# Editing an antibody Fv against a phage tail protein

The target is a phage tail protein from Enterobacteriaceae, possibly just one domain of it. The site combines short strands, two helices and nearby loops, with both hydrophobic and acidic side chains.

Target sequence: MENYYYSPKENIFYPTSIRRLYEQANSWPSECTPVSDAIFEEFSDIPKGKQRIVGKDGMPALIDIPIKE

Starting Fv: VH: QVQLQQSGPGLVKPSQTLSLTCGISGDSITTRGTKWNWLRQSPSRGLEWLGRTYYRGGWINDYAVSMKSRITINPDTSRNQFSLQLNSVTPEDTAVYYCARVARSFSGGAFIITQVWGRGTLVTVSS VL: QSVLTQPPSASGTPGQRVTISCSGSSSNFVPVLLNWYQQVPGKPPKLLIYYNLVRPSGVSDRFSGSKSGTSASLAISGLQSEDEADYYCEAKDRSSNARVFGGGTKLTVL

Structure prediction before any mutation:
Amino acid sequence: MENYYYSPKENIFYPTSIRRLYEQANSWPSECTPVSDAIFEEFSDIPKGKQRIVGKDGMPALIDIPIKE
Amino acid sequence: QVQLQQSGPGLVKPSQTLSLTCGISGDSITTRGTKWNWLRQSPSRGLEWLGRTYYRGGWINDYAVSMKSRITINPDTSRNQFSLQLNSVTPEDTAVYYCARVARSFSGGAFIITQVWGRGTLVTVSS
Amino acid sequence: QSVLTQPPSASGTPGQRVTISCSGSSSNFVPVLLNWYQQVPGKPPKLLIYYNLVRPSGVSDRFSGSKSGTSASLAISGLQSEDEADYYCEAKDRSSNARVFGGGTKLTVL
């Protein structure tokens, strides 16, 4: 079982270990996908000059923030 | 047990650079899953996150947008500490400054978040 | 500038249950994966709740978190005089690594 889920509607990651608590609180996202540790580590902390968006496949993606001057 | 020791001057003149150091005991500054933060608190602005540094195949810094032009956070692995430099200070930078360790770990199949905070350093910016 | 909004004060008598709300004013600061802190005067903030719902080891089960829509709440049951403190919520901006705190709530135990 993967350690994280990604919610494309929210553009956030949830640790799998809190899923049951969130389900009991009726707060677990309705559409989310388990993701590898590598995906979580690549996309959870946003690199300088980038922003995280939801990609066309419903997975996280990074795009450049426009450079001023 | 992890402890943070803050040091630095409590009085800084306007237009000068505020410099503080946070020493780390009981952990390595390069420990995976840890992030080393600076924050501050004042009556007028409340609690503010200033930025952080952490090691992940190299050093990564994140800074609050409002501070980005004036702030530098430097890790020092040889001394196991990290510093805050804030340039061109004004009296609005008067605050209690905190360093904090925020750690994510995997124990018994669960992700656990722990935090350790320094005691705080009052820095007054005044002529 | 997006902020997390908390009531400036709350009060209760010993034994009561008190709730403190936290709401975001923009889509980037929706109160998900939110932390709660207690701060006793003269001390640094102490983490009470993370991921909206999870208590760290050593935090009394009298403290609980919840979320509903764009709002989050901290509840303190069995109110005690030592609960008199400031309470802050904190969230991460969804589009950046920035972290933002609410304005804080001063809890008075009558």
């Amino acid at each position: 079982m993967e350690n994280y889920y990604y919610s494309p509607k929210e553009n956030i990651f949830y640790p799998t270990s809190i899923r049951r608590l969130y389900e009991q609180a009726n707060s677990w996202p309705s559409e989310c996908t388990p993701v590898s540790d590598a995906i979580f580590e690549e996309f959870s902390d946003i690199p300088k000059g980038k922003q995280r968006i939801v990609g066309k496949d419903g997975m996280p993606a990074l795009i450049d923030i426009p450079i001023k001057e | 047990q992890v402890q943070l020791q803050q040091s630095g001057p409590g009085l800084v003149k306007p237009s000068q650079t505020l410099s503080l150091t946070c020493g780390i005991s009981g952990d390595s500054i390069t420990t995976r899953g840890t992030k080393w933060n600076w924050l501050r608190q004042s009556p007028s602005r409340g609690l503010e996150w200033l930025g952080r540094t952490y090691y992940r195949g190299g050093w990564i810094n994140d800074y609050a947008v409002s501070m980005k032009s004036r702030i530098t956070i430097n890790p020092d692995t040889s001394r196991n500490q990290f510093s805050l430099q804030l340039n061109s200070v004004t009296p609005e930078d008067t605050a209690v400054y905190y360093c904090a360790r925020v750690a994510r770990s995997f124990s018994g199949g669960a992700f656990i978040i722990t935090q350790v905070w320094g005691r705080g350093t009052l820095v007054t910016v005044s002529s | 500038q997006s902020v997390l909004t908390q009531p400036p004060s709350a009060s209760g008598t010993p034994g009561q249950r008190v709730t403190i709300s936290c709401s975001g004013s923009s889509s980037n600061f929706v109160p998900v994966l939110l932390n709660w802190y207690q701060q006793v005067p003269g001390k640094p903030p102490k983490l009470l709740i993370y991921y909206n719902l999870v208590r760290p080891s050593g935090v009394s089960d009298r403290f609980s978190g919840s979320k509903s829509g764009t709002s989050a709440s901290l509840a303190i049951s069995g109110l005690q005089s030592e609960d008199e403190a400031d309470y802050y919520c904190e969230a991460k901006d969804r589009s950046s690594n920035a972290r933002v705190f609410g304005g804080g709530t001063k809890l008075t135990v009558l």

Numbering runs sequentially along each chain. All structures and effects on binding come from computational prediction, not measurement.

Initially, the light chain covers target I12, P15, I18, L21 and Y22. The heavy chain reaches target N3, Y4 and F40 through CDR-H3 and pairs basic residues with target E41 and D45. Each variant is built on and compared with the reference, the best design so far.

## 1. Light V54F

Light V54F probably leaves the binder holding the target much less tightly. The CDR-L2 valine rests on target I18, whereas the phenylalanine variant has no reliable pose. The ring may be too bulky for this spot against the helix.

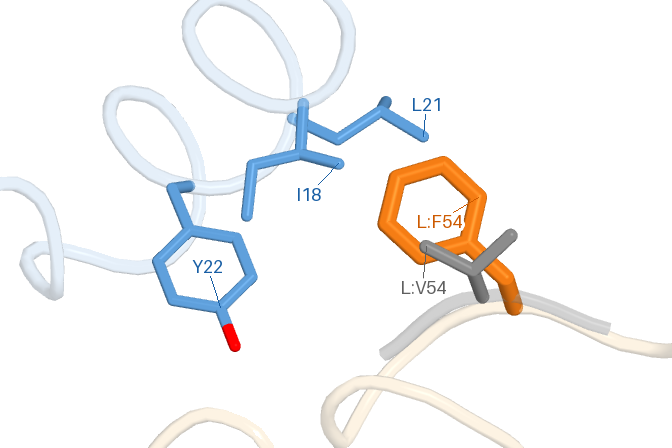
Light V54F near target I18, L21 and Y22, with the old side chain gray, the new one orange and target residues blue. In every panel, a dashed line is a polar contact in that particular model; only those that persist from model to model count as bonds in the text.

## 2. Heavy R52Y, light L53N

Heavy R52Y with light L53N lowers predicted affinity sharply, and the complex cannot be placed confidently. Heavy R52 forms a salt bridge with target D45, and light L53 lies against target L21 and Y22. The edits remove a charge and make a hydrophobic contact polar; their costs cannot be separated.

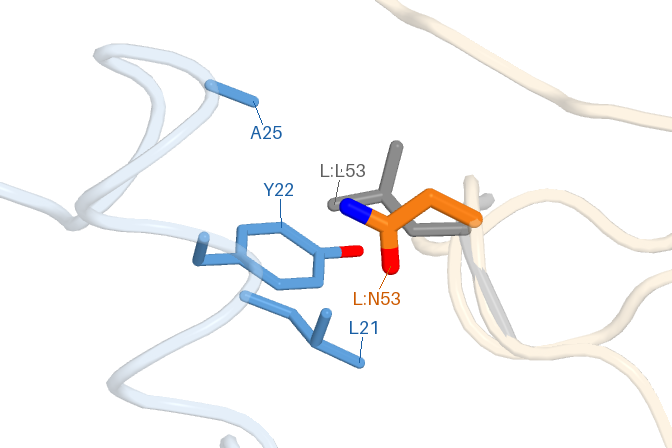
Light L53N, overlaid on the earlier pose, near target L21, Y22 and A25.

## 3. Light R94P

Predicted affinity following light R94P turns out higher. The CDR-L3 arginine lies against target I12, while proline only grazes target I46, and light Y51 gains packing on target Y14. Proline may help indirectly by shaping the loop. This variant becomes the reference.

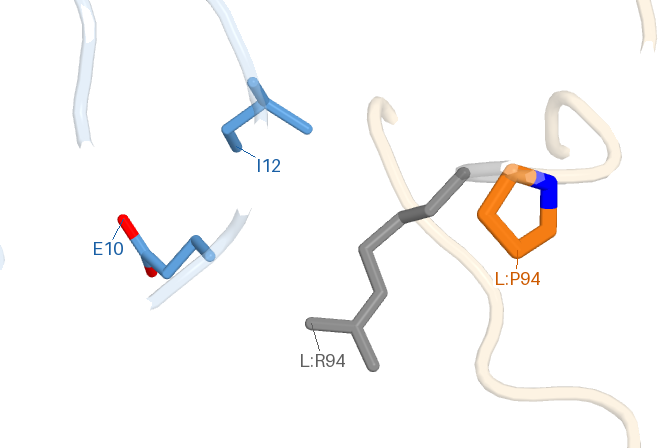
Light R94P near target E10 and I12.

## 4. Heavy R32S, light S95N

Incorporating heavy R32S and light S95N is expected to boost affinity. Heavy R32 has already lost its initial salt bridge to target E41, and serine makes no lasting contact either. Light 95 only brushes the target before and after. Elsewhere, heavy R104 gains a salt bridge to target E41 as heavy R56 loses one to target D45. The contacts do not clearly explain the gain, but both edits carry forward.

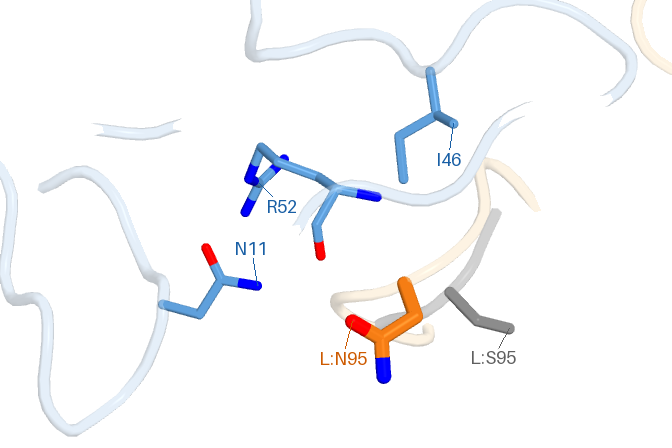
Light S95N near target N11, I46 and R52.

## 5. Heavy Y54D/R56I/A110G, light N97Q

Heavy Y54D/R56I/A110G with light N97Q makes the Fv bind worse in the model. Heavy D54 puts a negative charge beside target D45, where tyrosine packed, and heavy I56 gives up a hydrogen bond to the target E41 backbone. Light Q97 loses asparagine's packing and its hydrogen bond to the target I46 backbone. Heavy R104 replaces heavy R52 in pairing with target D45. Repulsion and lost hydrogen bonds are both plausible causes.

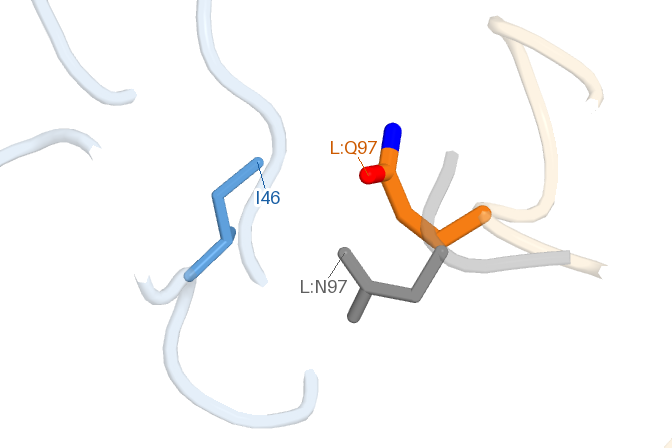
Light N97Q near target I46, with the old binder overlaid on the new pose.

## 6. Heavy R104N, light P31T/Y51R/L53T

Heavy R104N with light P31T/Y51R/L53T probably weakens binding greatly, and no dependable pose emerges. Light P31 has no steady contact, but heavy R104 engages target F40 and E41, and light Y51 and L53 cover target P15, I18, L21 and Y22. Charged and polar replacements would likely suit that hydrophobic surface poorly.

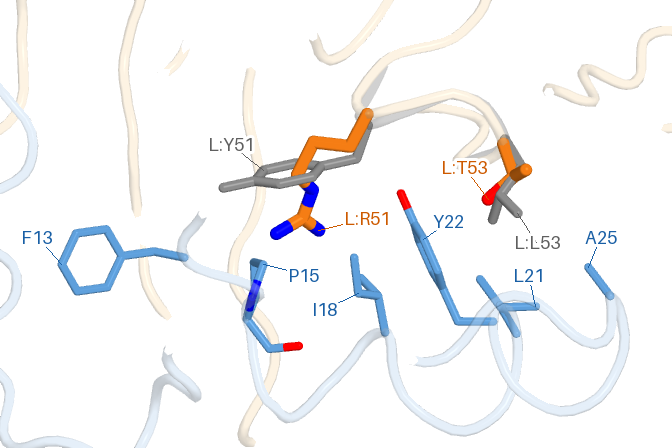
Light Y51R/L53T, overlaid on the earlier pose, near target F13, P15, I18, L21 and Y22.

## 7. Heavy F106I, light P94R

Heavy F106I with light P94R keeps predicted affinity about the same. Isoleucine packs on target N3 and Y4 as phenylalanine does, and the restored arginine hydrogen-bonds to the target E10 backbone. Heavy R104 gains polar contacts with target S44 and D45, while light L33 and N52 lose their holds on target I12 and Y22, respectively. These shifts may cancel, and the reference stays.

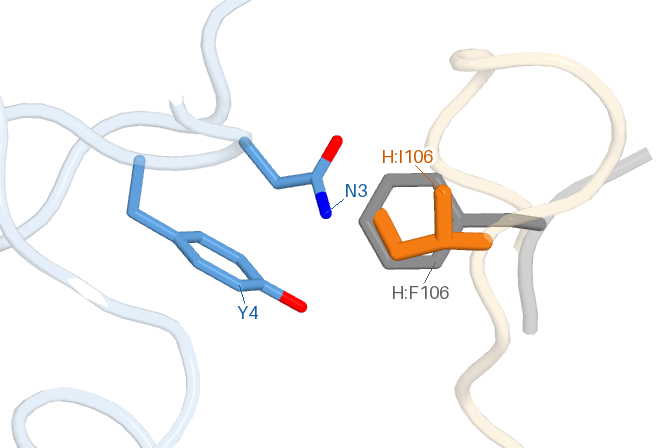
Heavy F106I near target N3 and Y4.

## 8. Heavy F111W, light P31N

After heavy F111W and light P31N, computed affinity is far lower. Tryptophan keeps the packing on target Y4 and the main-chain hydrogen bond to target S17 but loses target P15, and heavy F106 slips off target Y4. Light N31 adds a hydrogen bond to the target E10 backbone, and heavy R56 regains its salt bridge. So mixed a picture hardly explains the drop, though losing proline might loosen CDR-L1.

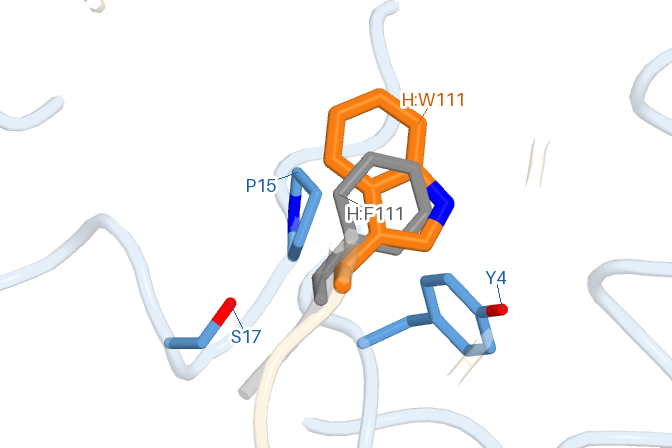
Heavy F111W near target Y4, P15 and S17.

## 9. Heavy R56Y/F111R, light L53A/S96V

Incorporating heavy R56Y/F111R and light L53A/S96V is predicted to reduce affinity severely, leaving the pose uncertain. The edits put a charge where a ring covers target Y4 and P15, shorten the leucine on target L21 and Y22, and replace the arginine at target E41. Any of these could matter; light S96 has little contact to lose.

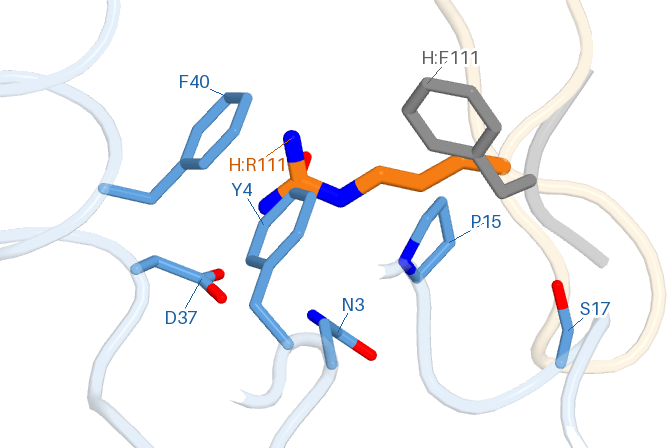
Heavy F111R, overlaid on the earlier pose, near target Y4, P15, S17 and F40.

## 10. Heavy R52M/A110S/F111W, light L33I

Heavy R52M/A110S/F111W with light L33I makes the Fv bind better in the model. Heavy W111 now keeps both target Y4 and P15 and hydrogen-bonds to that tyrosine, as phenylalanine's ring cannot. Light I33 extends from target I12 to Y14. Heavy M52 gives up the salt bridge to target D45, but heavy R56 forms one, and heavy S110 still just grazes target S17. Heavy N61 also reaches target K48, and light V32 target E10.

No edit can be credited alone, but tryptophan evidently can fit, so its result in variant 8 likely depends on context. This becomes the reference.

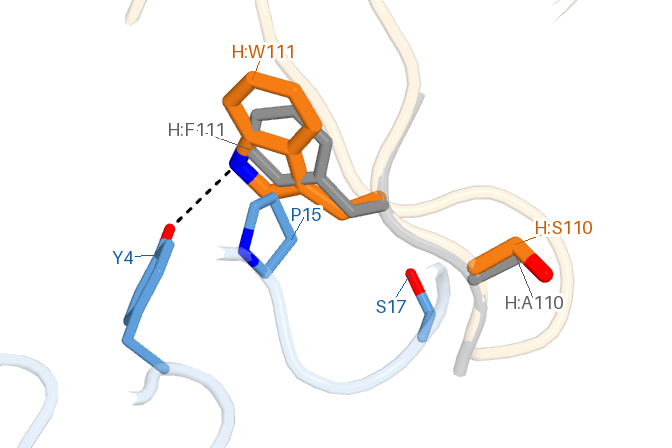
Heavy A110S/F111W near target Y4, P15 and S17.

## 11. Heavy R104K/S110R

Heavy R104K/S110R probably leaves binding much weaker. Lysine keeps the charge but loses the salt bridge to target E41 and most of the packing on target F40, suggesting that arginine's reach and flat guanidinium matter. Heavy R110 adds bulk and charge yet still scarcely meets target S17.

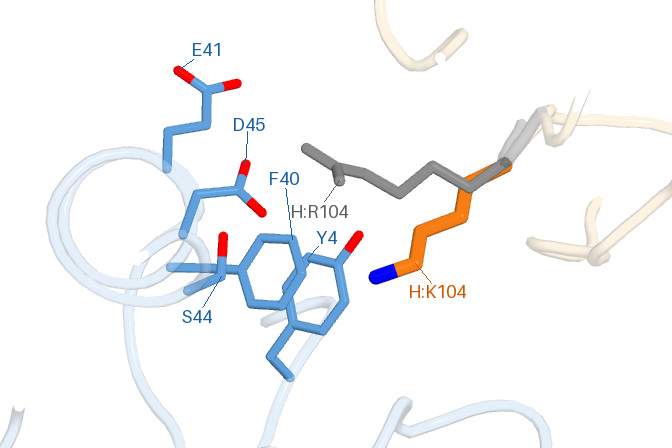
Heavy R104K near target F40, E41, S44 and D45.

## 12. Heavy F106R, light L53I/N95Y/S96G

Heavy F106R with light L53I/N95Y/S96G lowers predicted affinity steeply. Heavy R106 trades packing on target N3 for a salt bridge to target D37, and light Y95 loses the hydrogen bond asparagine now makes to target Q51. Light I53 still covers target L21 and Y22, while light G96 remains peripheral. The new ion pair apparently cannot offset the other changes.

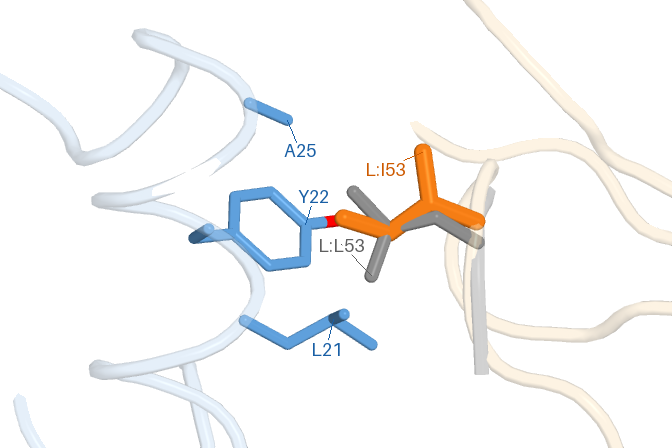
Light L53I near target L21, Y22 and A25.

## 13. Heavy R56Y/R104Y/F106Y, light V54L

Predicted affinity following heavy R56Y/R104Y/F106Y and light V54L turns out far lower, without a convincing pose. Tyrosines cannot replace the arginines' salt bridges to target D45 and E41. The variant also adds a hydroxyl to the ring on target N3 and enlarges the valine on target I18 and L21, so several causes are possible.

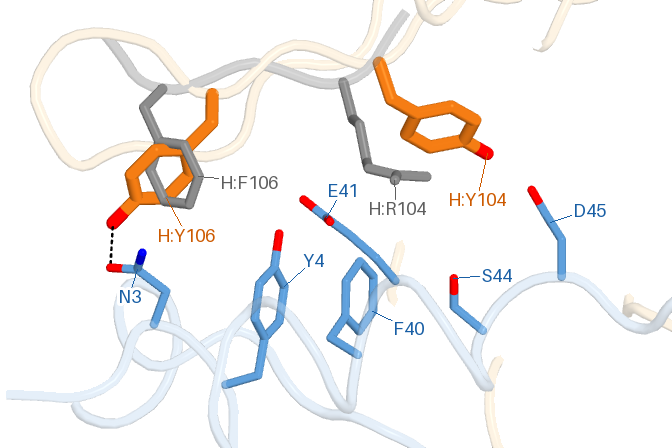
Heavy R104Y/F106Y near target N3, Y4, F40, E41 and D45.

## 14. Light Y51W

Incorporating light Y51W is expected to reduce affinity greatly. Tryptophan retains target P15, I18 and Y22 but loses the packing on target F13 and Y14 and the hydrogen bond to the F13 backbone. Heavy F106 also leaves target N3. Tyrosine's shape and hydroxyl seem specifically suited to this strand.

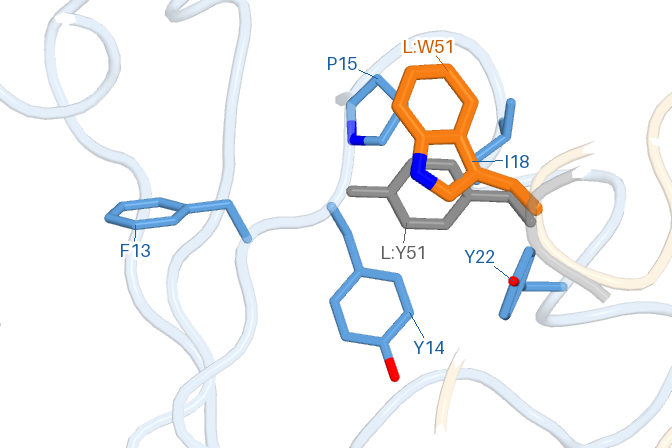
Light Y51W near target F13, Y14, P15, I18 and Y22.

## 15. Heavy R56Y/S110Q, light V54W/N97K

Heavy R56Y/S110Q with light V54W/N97K makes modelled binding far worse, with no trustworthy placement. Heavy S110 has little contact, but the other edits replace a salt-bridge partner of target D45 and the asparagine holding the target I46 backbone, and put a large ring at light 54. Crowding there would fit variant 1.

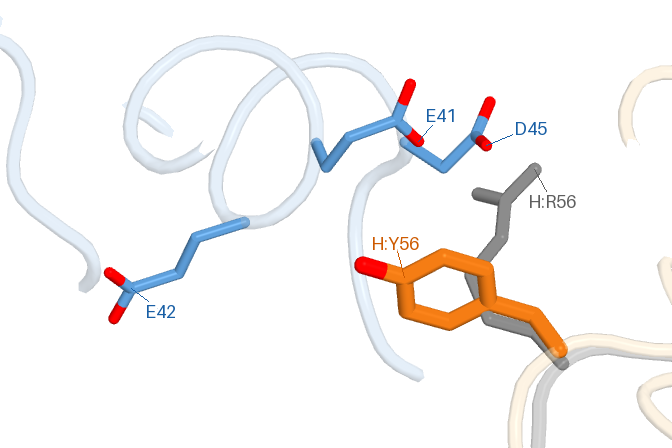
Heavy R56Y, overlaid on the earlier pose, near target E41, E42 and D45.

## 16. Light I33L/K92Y/N95Q/S96V

Light I33L/K92Y/N95Q/S96V probably loosens binding greatly. Leucine keeps target I12 but loses Y14, and the edited CDR-L3 positions all lose steady contact, including the hydrogen bond to target Q51. Contacts with target K48 and Y22 from heavy N61 and light N52 also go, suggesting a wider shift.

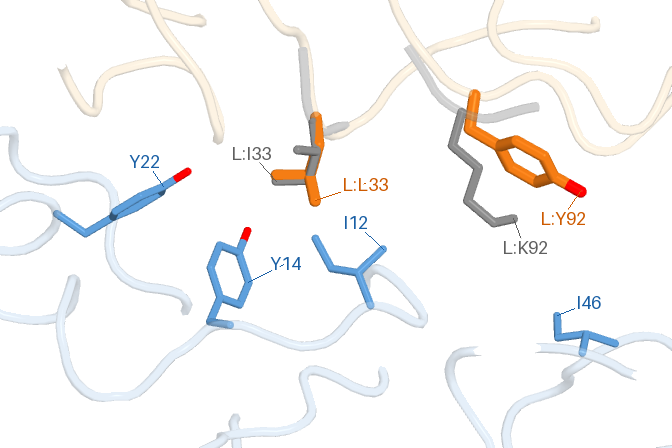
Light I33L/K92Y near target I12, Y14, Y22 and I46.

## The final design

Variant 10 is the best overall, carrying heavy R32S/R52M/A110S/F111W and light L33I/R94P/S95N. Its interface is confidently modelled, and it is predicted to bind far better than the start.

Final Fv: VH: QVQLQQSGPGLVKPSQTLSLTCGISGDSITTSGTKWNWLRQSPSRGLEWLGMTYYRGGWINDYAVSMKSRITINPDTSRNQFSLQLNSVTPEDTAVYYCARVARSFSGGSWIITQVWGRGTLVTVSS VL: QSVLTQPPSASGTPGQRVTISCSGSSSNFVPVILNWYQQVPGKPPKLLIYYNLVRPSGVSDRFSGSKSGTSASLAISGLQSEDEADYYCEAKDPNSNARVFGGGTKLTVL

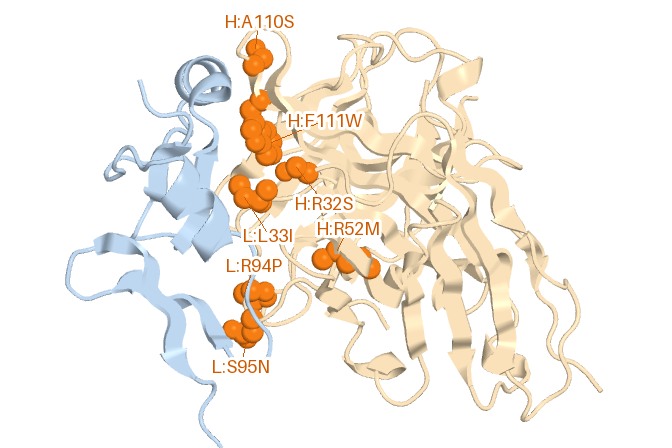
The final complex, with the target pale blue, the binder pale orange and side chains that differ from the start as orange spheres.

## What this target wants

The predictions favor closely fitted hydrophobic side chains on the target surface from I12 to Y22: tyrosine at light 51, valine at light 54, and aliphatic residues at light 33 and 53. The firmest warnings, from single edits, are against tryptophan at light 51 and phenylalanine at light 54. Single-edit evidence also favors light P94, though variant 7 suggests its advantage may depend on context.

The remaining preferences rest on combined edits. Target Y4 and P15 suit an aromatic at heavy 111, and target N3 a hydrophobic residue at heavy 106. Target E41 and D45 favor basic partners, here heavy R104, R56 and K35, although heavy R52 can be spared when others pair with D45. Asparagines at light 95 and 97 supply hydrogen bonds to target Q51 and the I46 backbone. The predictions argue against an acid beside target D45, polar residues on the hydrophobic patch, and assuming that a conservative swap will keep its contacts.